The target was a PriCT-2 domain-containing protein from Eubacteriales, possibly represented here by a single domain.

Target sequence: MTNLIEILDYIEPAMLEYTDWLMVGMALKEGGYAVEVWDQWSARDMHRYRFGECQKKWDGFHGNQSQ

Starting antibody Fv: VH: QVHLVQSGAEVKKPGASVKVSCKASGYGFTNYVAHWVRQAPGQRLEWMGWIYLASGVTRYSQKFQDRVTITRDTSASTAYMELSSLRSEDTAVYYCALVDALGGIGFMGIWGQGTMVTVSS VL: DIVMTQSPDSLAVSLGERATINCKSSQNLLNDHDGDNDLAWYQQKPGQPPKLLFYWGSSRFSGVPDRFSGSGSGTDFTLTISSLQAEDVAVYYCHQQNDSPQTFGGGTKVEIK

The site comprised a helical stretch from Val35 to Arg44, a loop from Met46 to Gly52 and the following helix through Lys57, with Tyr18 nearby. In the starting design, the heavy chain surrounded target Phe51 and reached the helix bearing Asp39, while light-chain aspartates paired with target Arg50 and Lys56.

All structures and effects on binding were computed predictions, not measurements. Antibody residues are labelled heavy or light and numbered sequentially along each chain. Each variant was compared with the template, the best design up to that point.

## Variant 1: heavy 52

Heavy Tyr52→Met was predicted to weaken binding. In CDR-H2, the tyrosine had hydrogen-bonded to target Asp39 and rested against Gln40, Ala43 and Tyr49. The variant could not be placed reliably on the target, so its contacts were unknown. Methionine has neither a ring nor a side-chain hydrogen-bond donor, and either loss may have mattered.

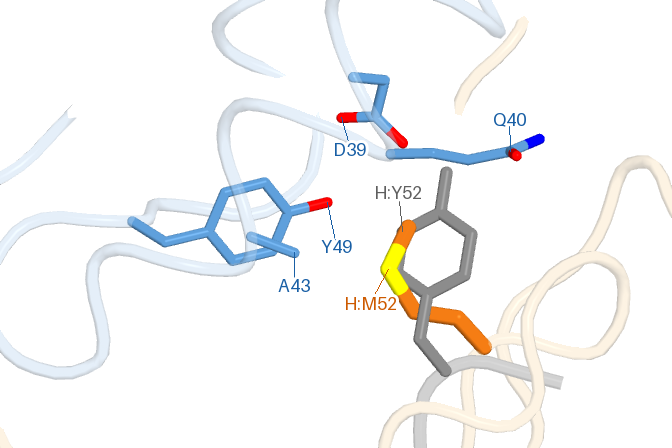
Heavy Tyr52→Met, with the old side chain gray, the new one orange, and target Asp39, Gln40, Ala43 and Tyr49 blue. Here and below, any dashes link polar atoms that lie close in one sampled model; the discussion ignores those that don't recur across predictions.

## Variant 2: heavy 52

Heavy Tyr52→Gly came out far behind the starting design in the prediction. Again, no dependable binding geometry emerged. Glycine removes the bulk as well as the donor for target Asp39, and makes the backbone more flexible, which could explain why it fared worse than methionine.

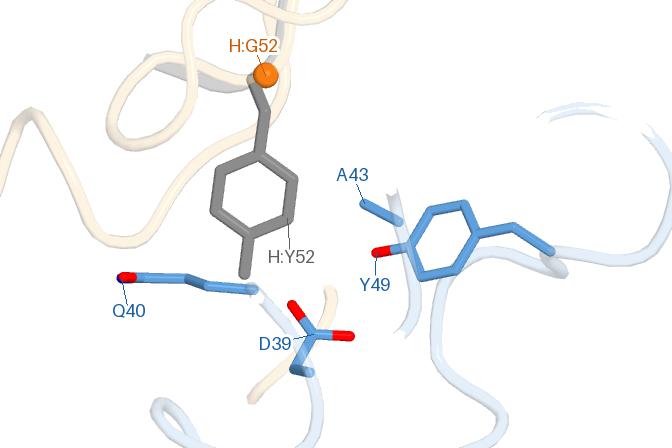
Heavy Tyr52→Gly beside target Asp39, Gln40, Ala43 and Tyr49.

## Variant 3: heavy 52

With heavy Tyr52→His, the modelled interface improved, and this variant became the template. Histidine kept the hydrogen bond to target Asp39, added one to Tyr49 and stayed against Gln40 and Ala43. Nearby, heavy Trp50 reached target Met46, heavy Val57 met target Ala43, and heavy Arg59 bonded to the backbone of target His47. Taken with the methionine and glycine results, this suggested a preference for a hydrogen-bonding ring, the smaller one perhaps letting CDR-H2 settle closer.

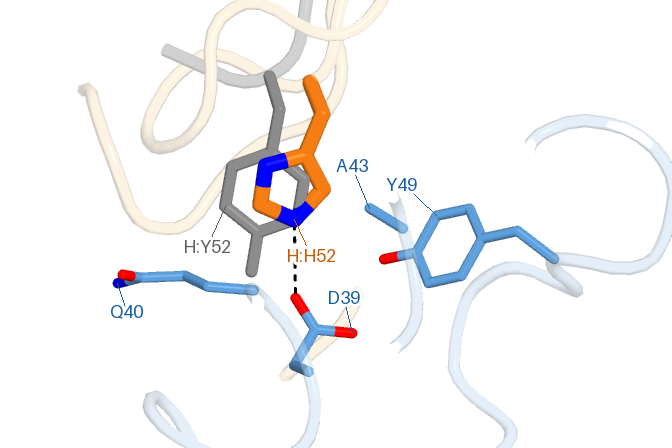
Heavy Tyr52→His among target Asp39, Gln40, Ala43 and Tyr49.

## Variant 4: heavy 33 and 59, light 33

Heavy Val33→Phe, heavy Arg59→Lys and light His33→Val together had a strongly negative predicted effect. In the template, the valine touched target Phe51, the arginine hydrogen-bonded to the backbone of target Met46 and His47, and the histidine lay against target Tyr18. The variant gave no trustworthy arrangement of the complex. Crowding by phenylalanine and poorer hydrogen bonding by lysine were both plausible, but no single mutation could be blamed.

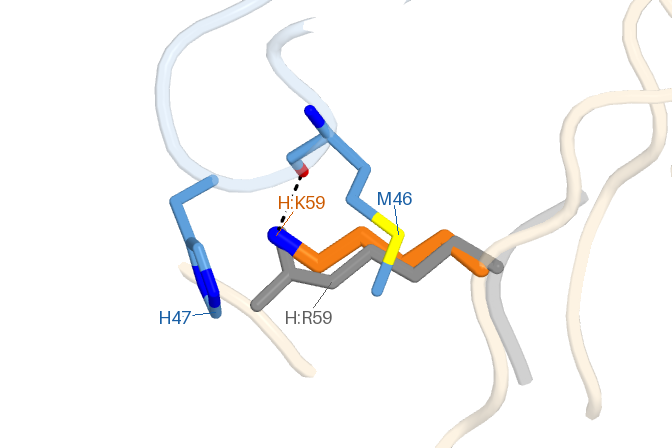
Heavy Arg59→Lys with target Met46 and His47.

## Variant 5: heavy 106

The modelled interface deteriorated with heavy Gly106→Tyr. This CDR-H3 glycine had only grazed target Phe51 and Gly52, whereas tyrosine pressed against Gly52. Contacts with target Arg44 and Lys57 appeared elsewhere, but heavy Trp50 lost target Met46. The large ring may have shifted how the antibody sat on the loop.

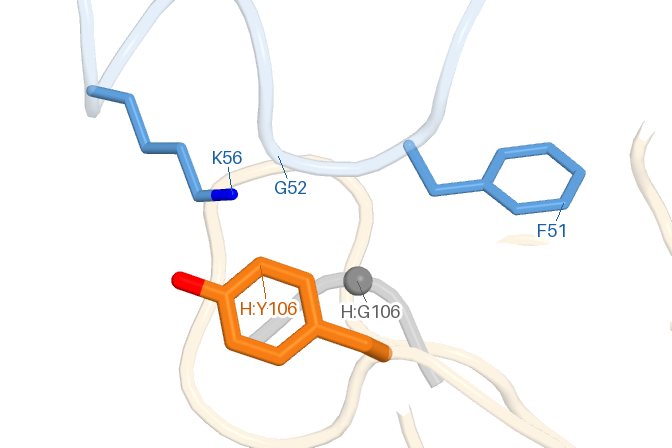
Heavy Gly106→Tyr near target Phe51, Gly52 and Lys56.

## Variant 6: light 31

Light Asn31→Tyr was predicted to strengthen binding and was carried forward. The CDR-L1 asparagine had contacted only target Arg50. Tyrosine kept that contact and extended to Glu53, touching it and forming a hydrogen bond. Light His33 also gained a backbone hydrogen bond with target Lys57. Tyrosine probably suited this spot because its ring can lie along an arginine while its hydroxyl donates to a carboxylate.

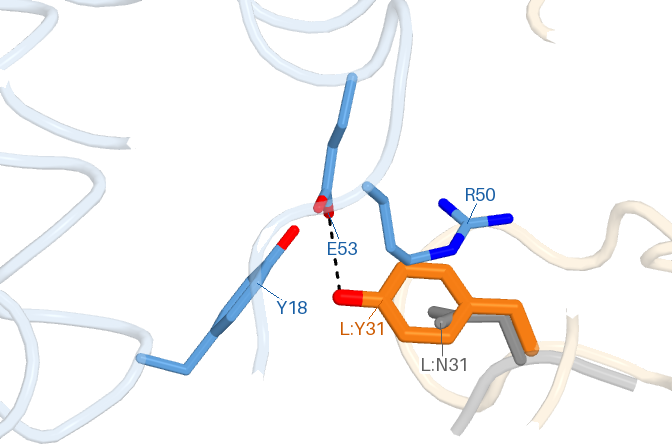
Light Asn31→Tyr with target Tyr18, Arg50 and Glu53.

## Variant 7: heavy 35

Heavy His35→Trp came out behind in the prediction. Both side chains contacted target Phe51 from CDR-H1. Light Asp38 gained packing against target Arg50, but the three neighbouring contacts that had arrived with heavy His52, to target Met46, Ala43 and the His47 backbone, disappeared. The larger indole may have pushed CDR-H2 out of position.

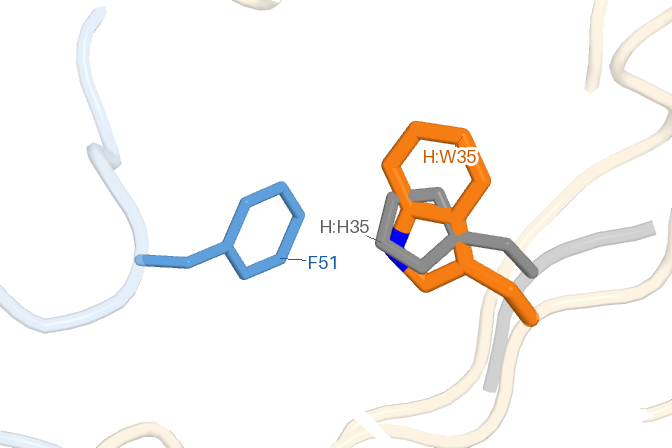
Heavy His35→Trp next to target Phe51.

## Variant 8: heavy 102, light 34 and 36

Combining heavy Leu102→Ala, light Asp34→Glu and light Asp36→Tyr was predicted to weaken binding greatly. The leucine had rested on target Glu36 and Asp39. Both aspartates had formed salt bridges with target Lys56, and light Asp34 another with target Arg50. The new complex was too uncertain to interpret. Trimming a packing side chain, lengthening one acid and removing another could each have contributed.

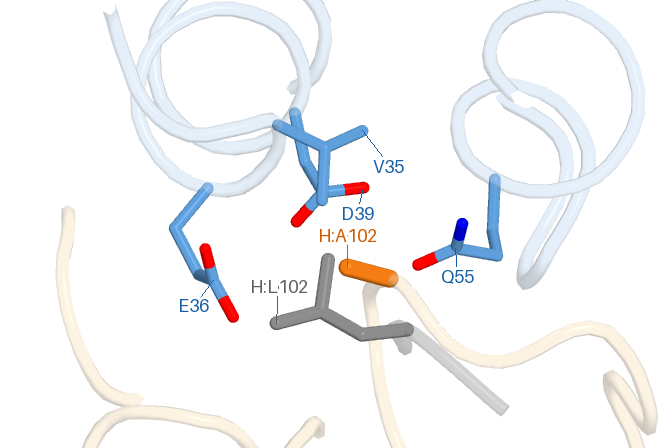
Heavy Leu102→Ala beside target Val35, Glu36, Asp39 and Gln55.

## Variant 9: light 97

The predicted effect of light Gln97→Asn was positive, and the mutation joined the template. In CDR-L3, glutamine had sat against target Phe51, which the shorter asparagine only brushed. A backbone hydrogen bond between heavy Ala101 and target Gly52 was also lost. These contacts did not explain the gain.

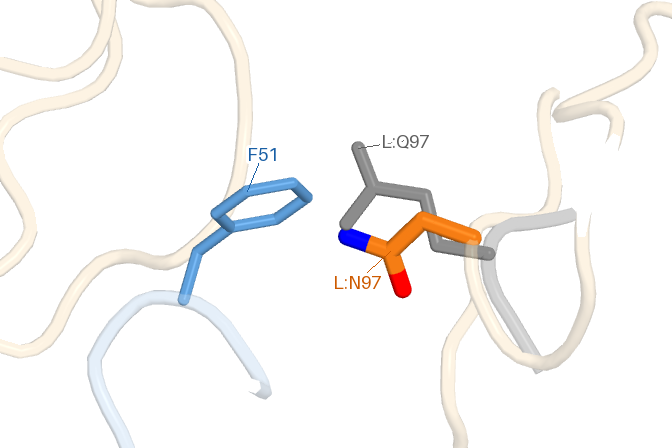
Light Gln97→Asn with target Phe51.

## Variant 10: heavy 101

Heavy Ala101→Leu left predicted binding essentially unchanged, so the template kept alanine. Either residue touched target Phe51 from CDR-H3. Heavy His52 picked up a hydrogen bond to target Tyr49, a contact that came and went between models, while heavy Leu102 lost target Asp39. The larger nonpolar side chain seemed to be tolerated without a net benefit.

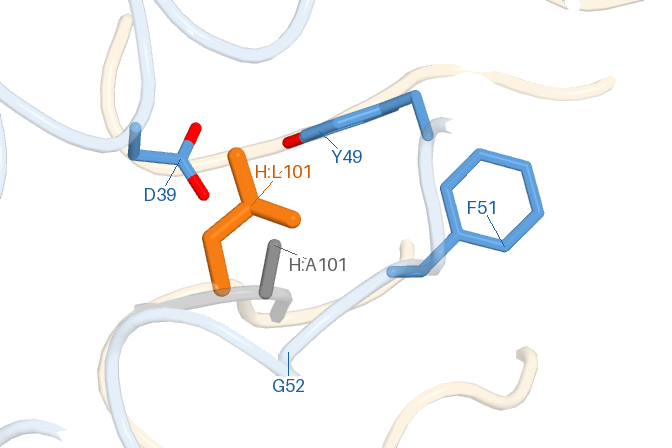
Heavy Ala101→Leu among target Asp39, Tyr49, Phe51 and Gly52.

## Variant 11: heavy 102

Heavy Leu102→Trp made the modelled interface deteriorate sharply. Tryptophan retained the leucine's contacts with target Glu36 and Asp39 and added Val35. Across the interface, light Asp34 settled against target Lys56 but lost its salt bridge to Arg50, and light Trp56 also lost that arginine. Extra bulk in CDR-H3 may have disturbed the light chain's fit despite the broader local contact.

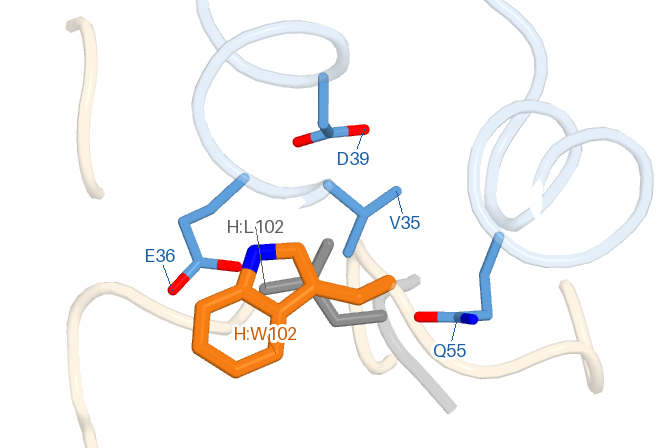
Heavy Leu102→Trp with target Val35, Glu36, Asp39 and Gln55.

## Variant 12: heavy 57, light 33 and 57

The variant carrying heavy Val57→Leu, light His33→Tyr and light Gly57→Asp fell behind in the prediction. Leucine added target Arg44 to the existing Ala43 contact, and tyrosine reproduced the histidine's contacts with target Tyr18 and Lys57. Light position 57 had no consistent partner before or after. Heavy Arg59 lost its bond to the target His47 backbone, and light Trp56 lost target Arg50. These losses may have mattered, but could not be traced to one mutation.

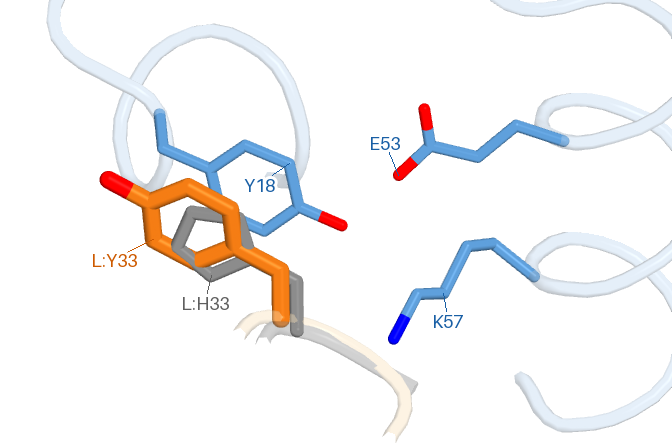
Light His33→Tyr near target Tyr18, Glu53 and Lys57.

## Variant 13: heavy 106

Heavy Gly106→Val had a large negative predicted effect. Valine made firm contact with target Phe51, which glycine had scarcely reached, and hydrogen bonds to target Tyr49 and Gly52 appeared elsewhere. However, heavy Arg59 lost its hydrogen bonds to target His47, and heavy Trp50 lost target Met46, as it had with tyrosine here. Both substitutions suggested that this position needed glycine's small size or backbone freedom.

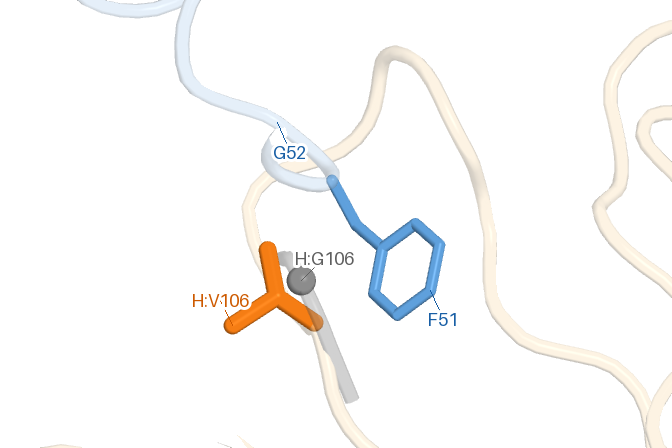
Heavy Gly106→Val beside target Phe51 and Gly52.

## Variant 14: heavy 55 and 101, light 32

Heavy Ser55→Thr, heavy Ala101→Leu and light Asp32→Lys together came out ahead in the prediction, and all were kept. Threonine, with its extra methyl group, rested on target Gln40, which serine had only skimmed. Leucine maintained the contact with target Phe51, and light position 32 still had no regular partner. Light Asp34 nestled against target Lys56, escaping the like charge of Glu53 but losing its salt bridge to Arg50. Heavy Leu102 again lost target Asp39.

Since the leucine alone had been neutral, the gain probably involved one or both of the other mutations, perhaps through closer packing or reduced repulsion.

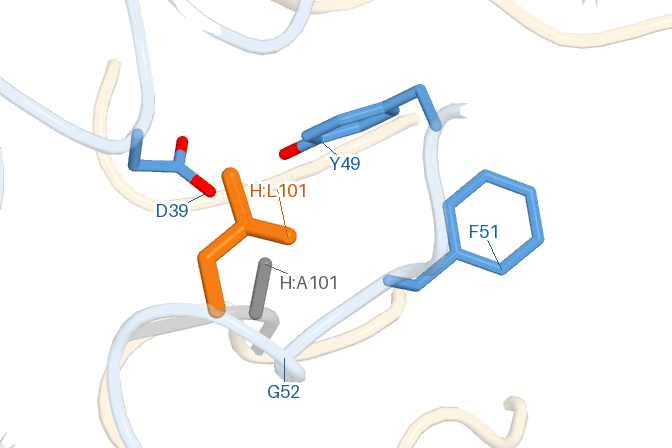
Heavy Ala101→Leu with target Asp39, Tyr49, Phe51 and Gly52.

## Variant 15: heavy 31, light 31 and 56

Heavy Asn31→Arg, light Tyr31→Lys and light Trp56→Leu were jointly predicted to weaken binding severely. The arginine found no stable partner where asparagine had lightly touched target Glu36. Lysine gave up the tyrosine's hydrogen bond to target Glu53 and placed a positive charge beside Arg50. Leucine hardly reached target Lys56, against which tryptophan had lain. Light Asp34 also lost its salt bridge to that lysine and again sat near target Glu53. Repulsion and lost packing were likely causes, though the mutations' shares were unresolved.

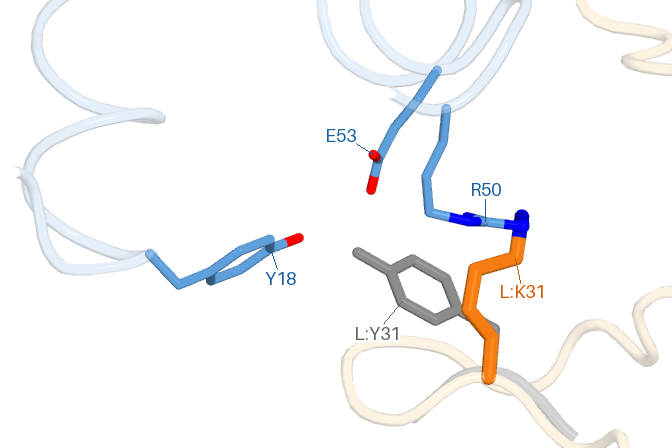
Light Tyr31→Lys beside target Tyr18, Arg50 and Glu53.

## Variant 16: heavy 101

With heavy Leu101→Lys, the modelled interface deteriorated greatly. Lysine formed a salt bridge with target Asp39 and a backbone hydrogen bond with Gly52, but gave up the Phe51 contact that both alanine and leucine had made. The new bonds may not have repaid the lost packing and the cost of drawing a charge out of water.

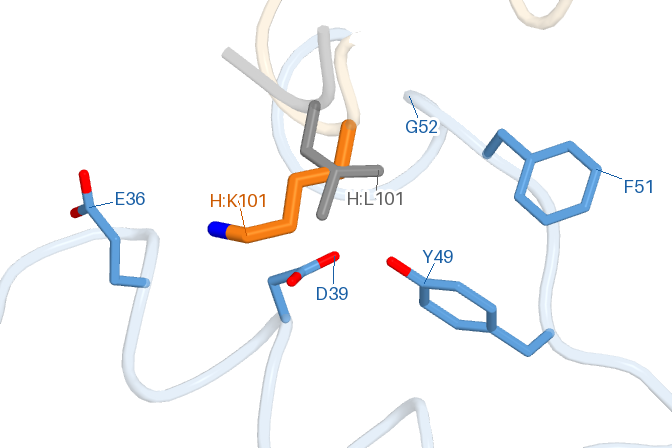
Heavy Leu101→Lys among target Glu36, Asp39, Tyr49, Phe51 and Gly52.

## Final design and target preferences

Variant 14 was the best overall and came out far ahead of the start in the prediction. It carried heavy Tyr52→His, Ser55→Thr and Ala101→Leu, with light Asn31→Tyr, Asp32→Lys and Gln97→Asn. Its interface was modelled with confidence.

Final sequence: VH: QVHLVQSGAEVKKPGASVKVSCKASGYGFTNYVAHWVRQAPGQRLEWMGWIHLATGVTRYSQKFQDRVTITRDTSASTAYMELSSLRSEDTAVYYCALVDLLGGIGFMGIWGQGTMVTVSS VL: DIVMTQSPDSLAVSLGERATINCKSSQNLLYKHDGDNDLAWYQQKPGQPPKLLFYWGSSRFSGVPDRFSGSGSGTDFTLTISSLQAEDVAVYYCHQNNDSPQTFGGGTKVEIK

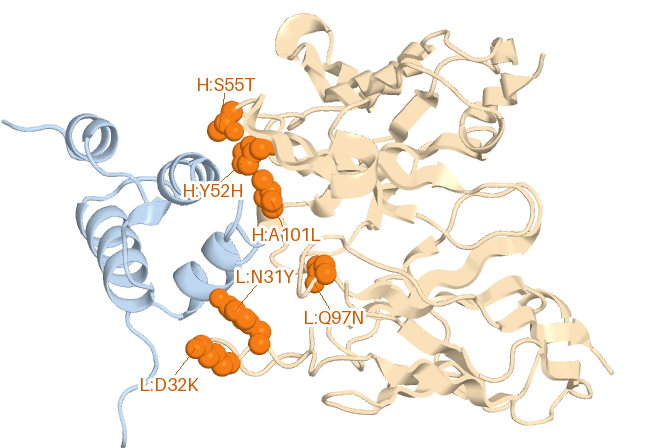
The final complex, with the target pale blue, the antibody pale orange and side chains that differ from the start as orange spheres.

The predictions favored an uncharged, largely nonpolar surround for target Phe51, supplied by heavy Val33, His35, Trp50, Val99 and either alanine or leucine at 101. At heavy 52 they favored a compact hydrogen-bonding ring facing target Asp39 and Tyr49. Heavy Thr55 and Val57 lined the adjacent helix, and heavy Arg59 held the backbone of target Met46 and His47.

On the light chain, they favored tyrosine at 31 to span target Arg50 and Glu53, and the shorter amide at 97. Light Asp34, Asp36 and Trp56 engaged target Lys56, and light Asp38 paired with target Arg50, although none of these was varied alone.

The changes to avoid were methionine or glycine at heavy 52, tryptophan at heavy 35 or 102, added bulk at heavy Gly106, and lysine at heavy 101. New local contacts tended to help in the predictions only when the rest of the interface stayed largely in place.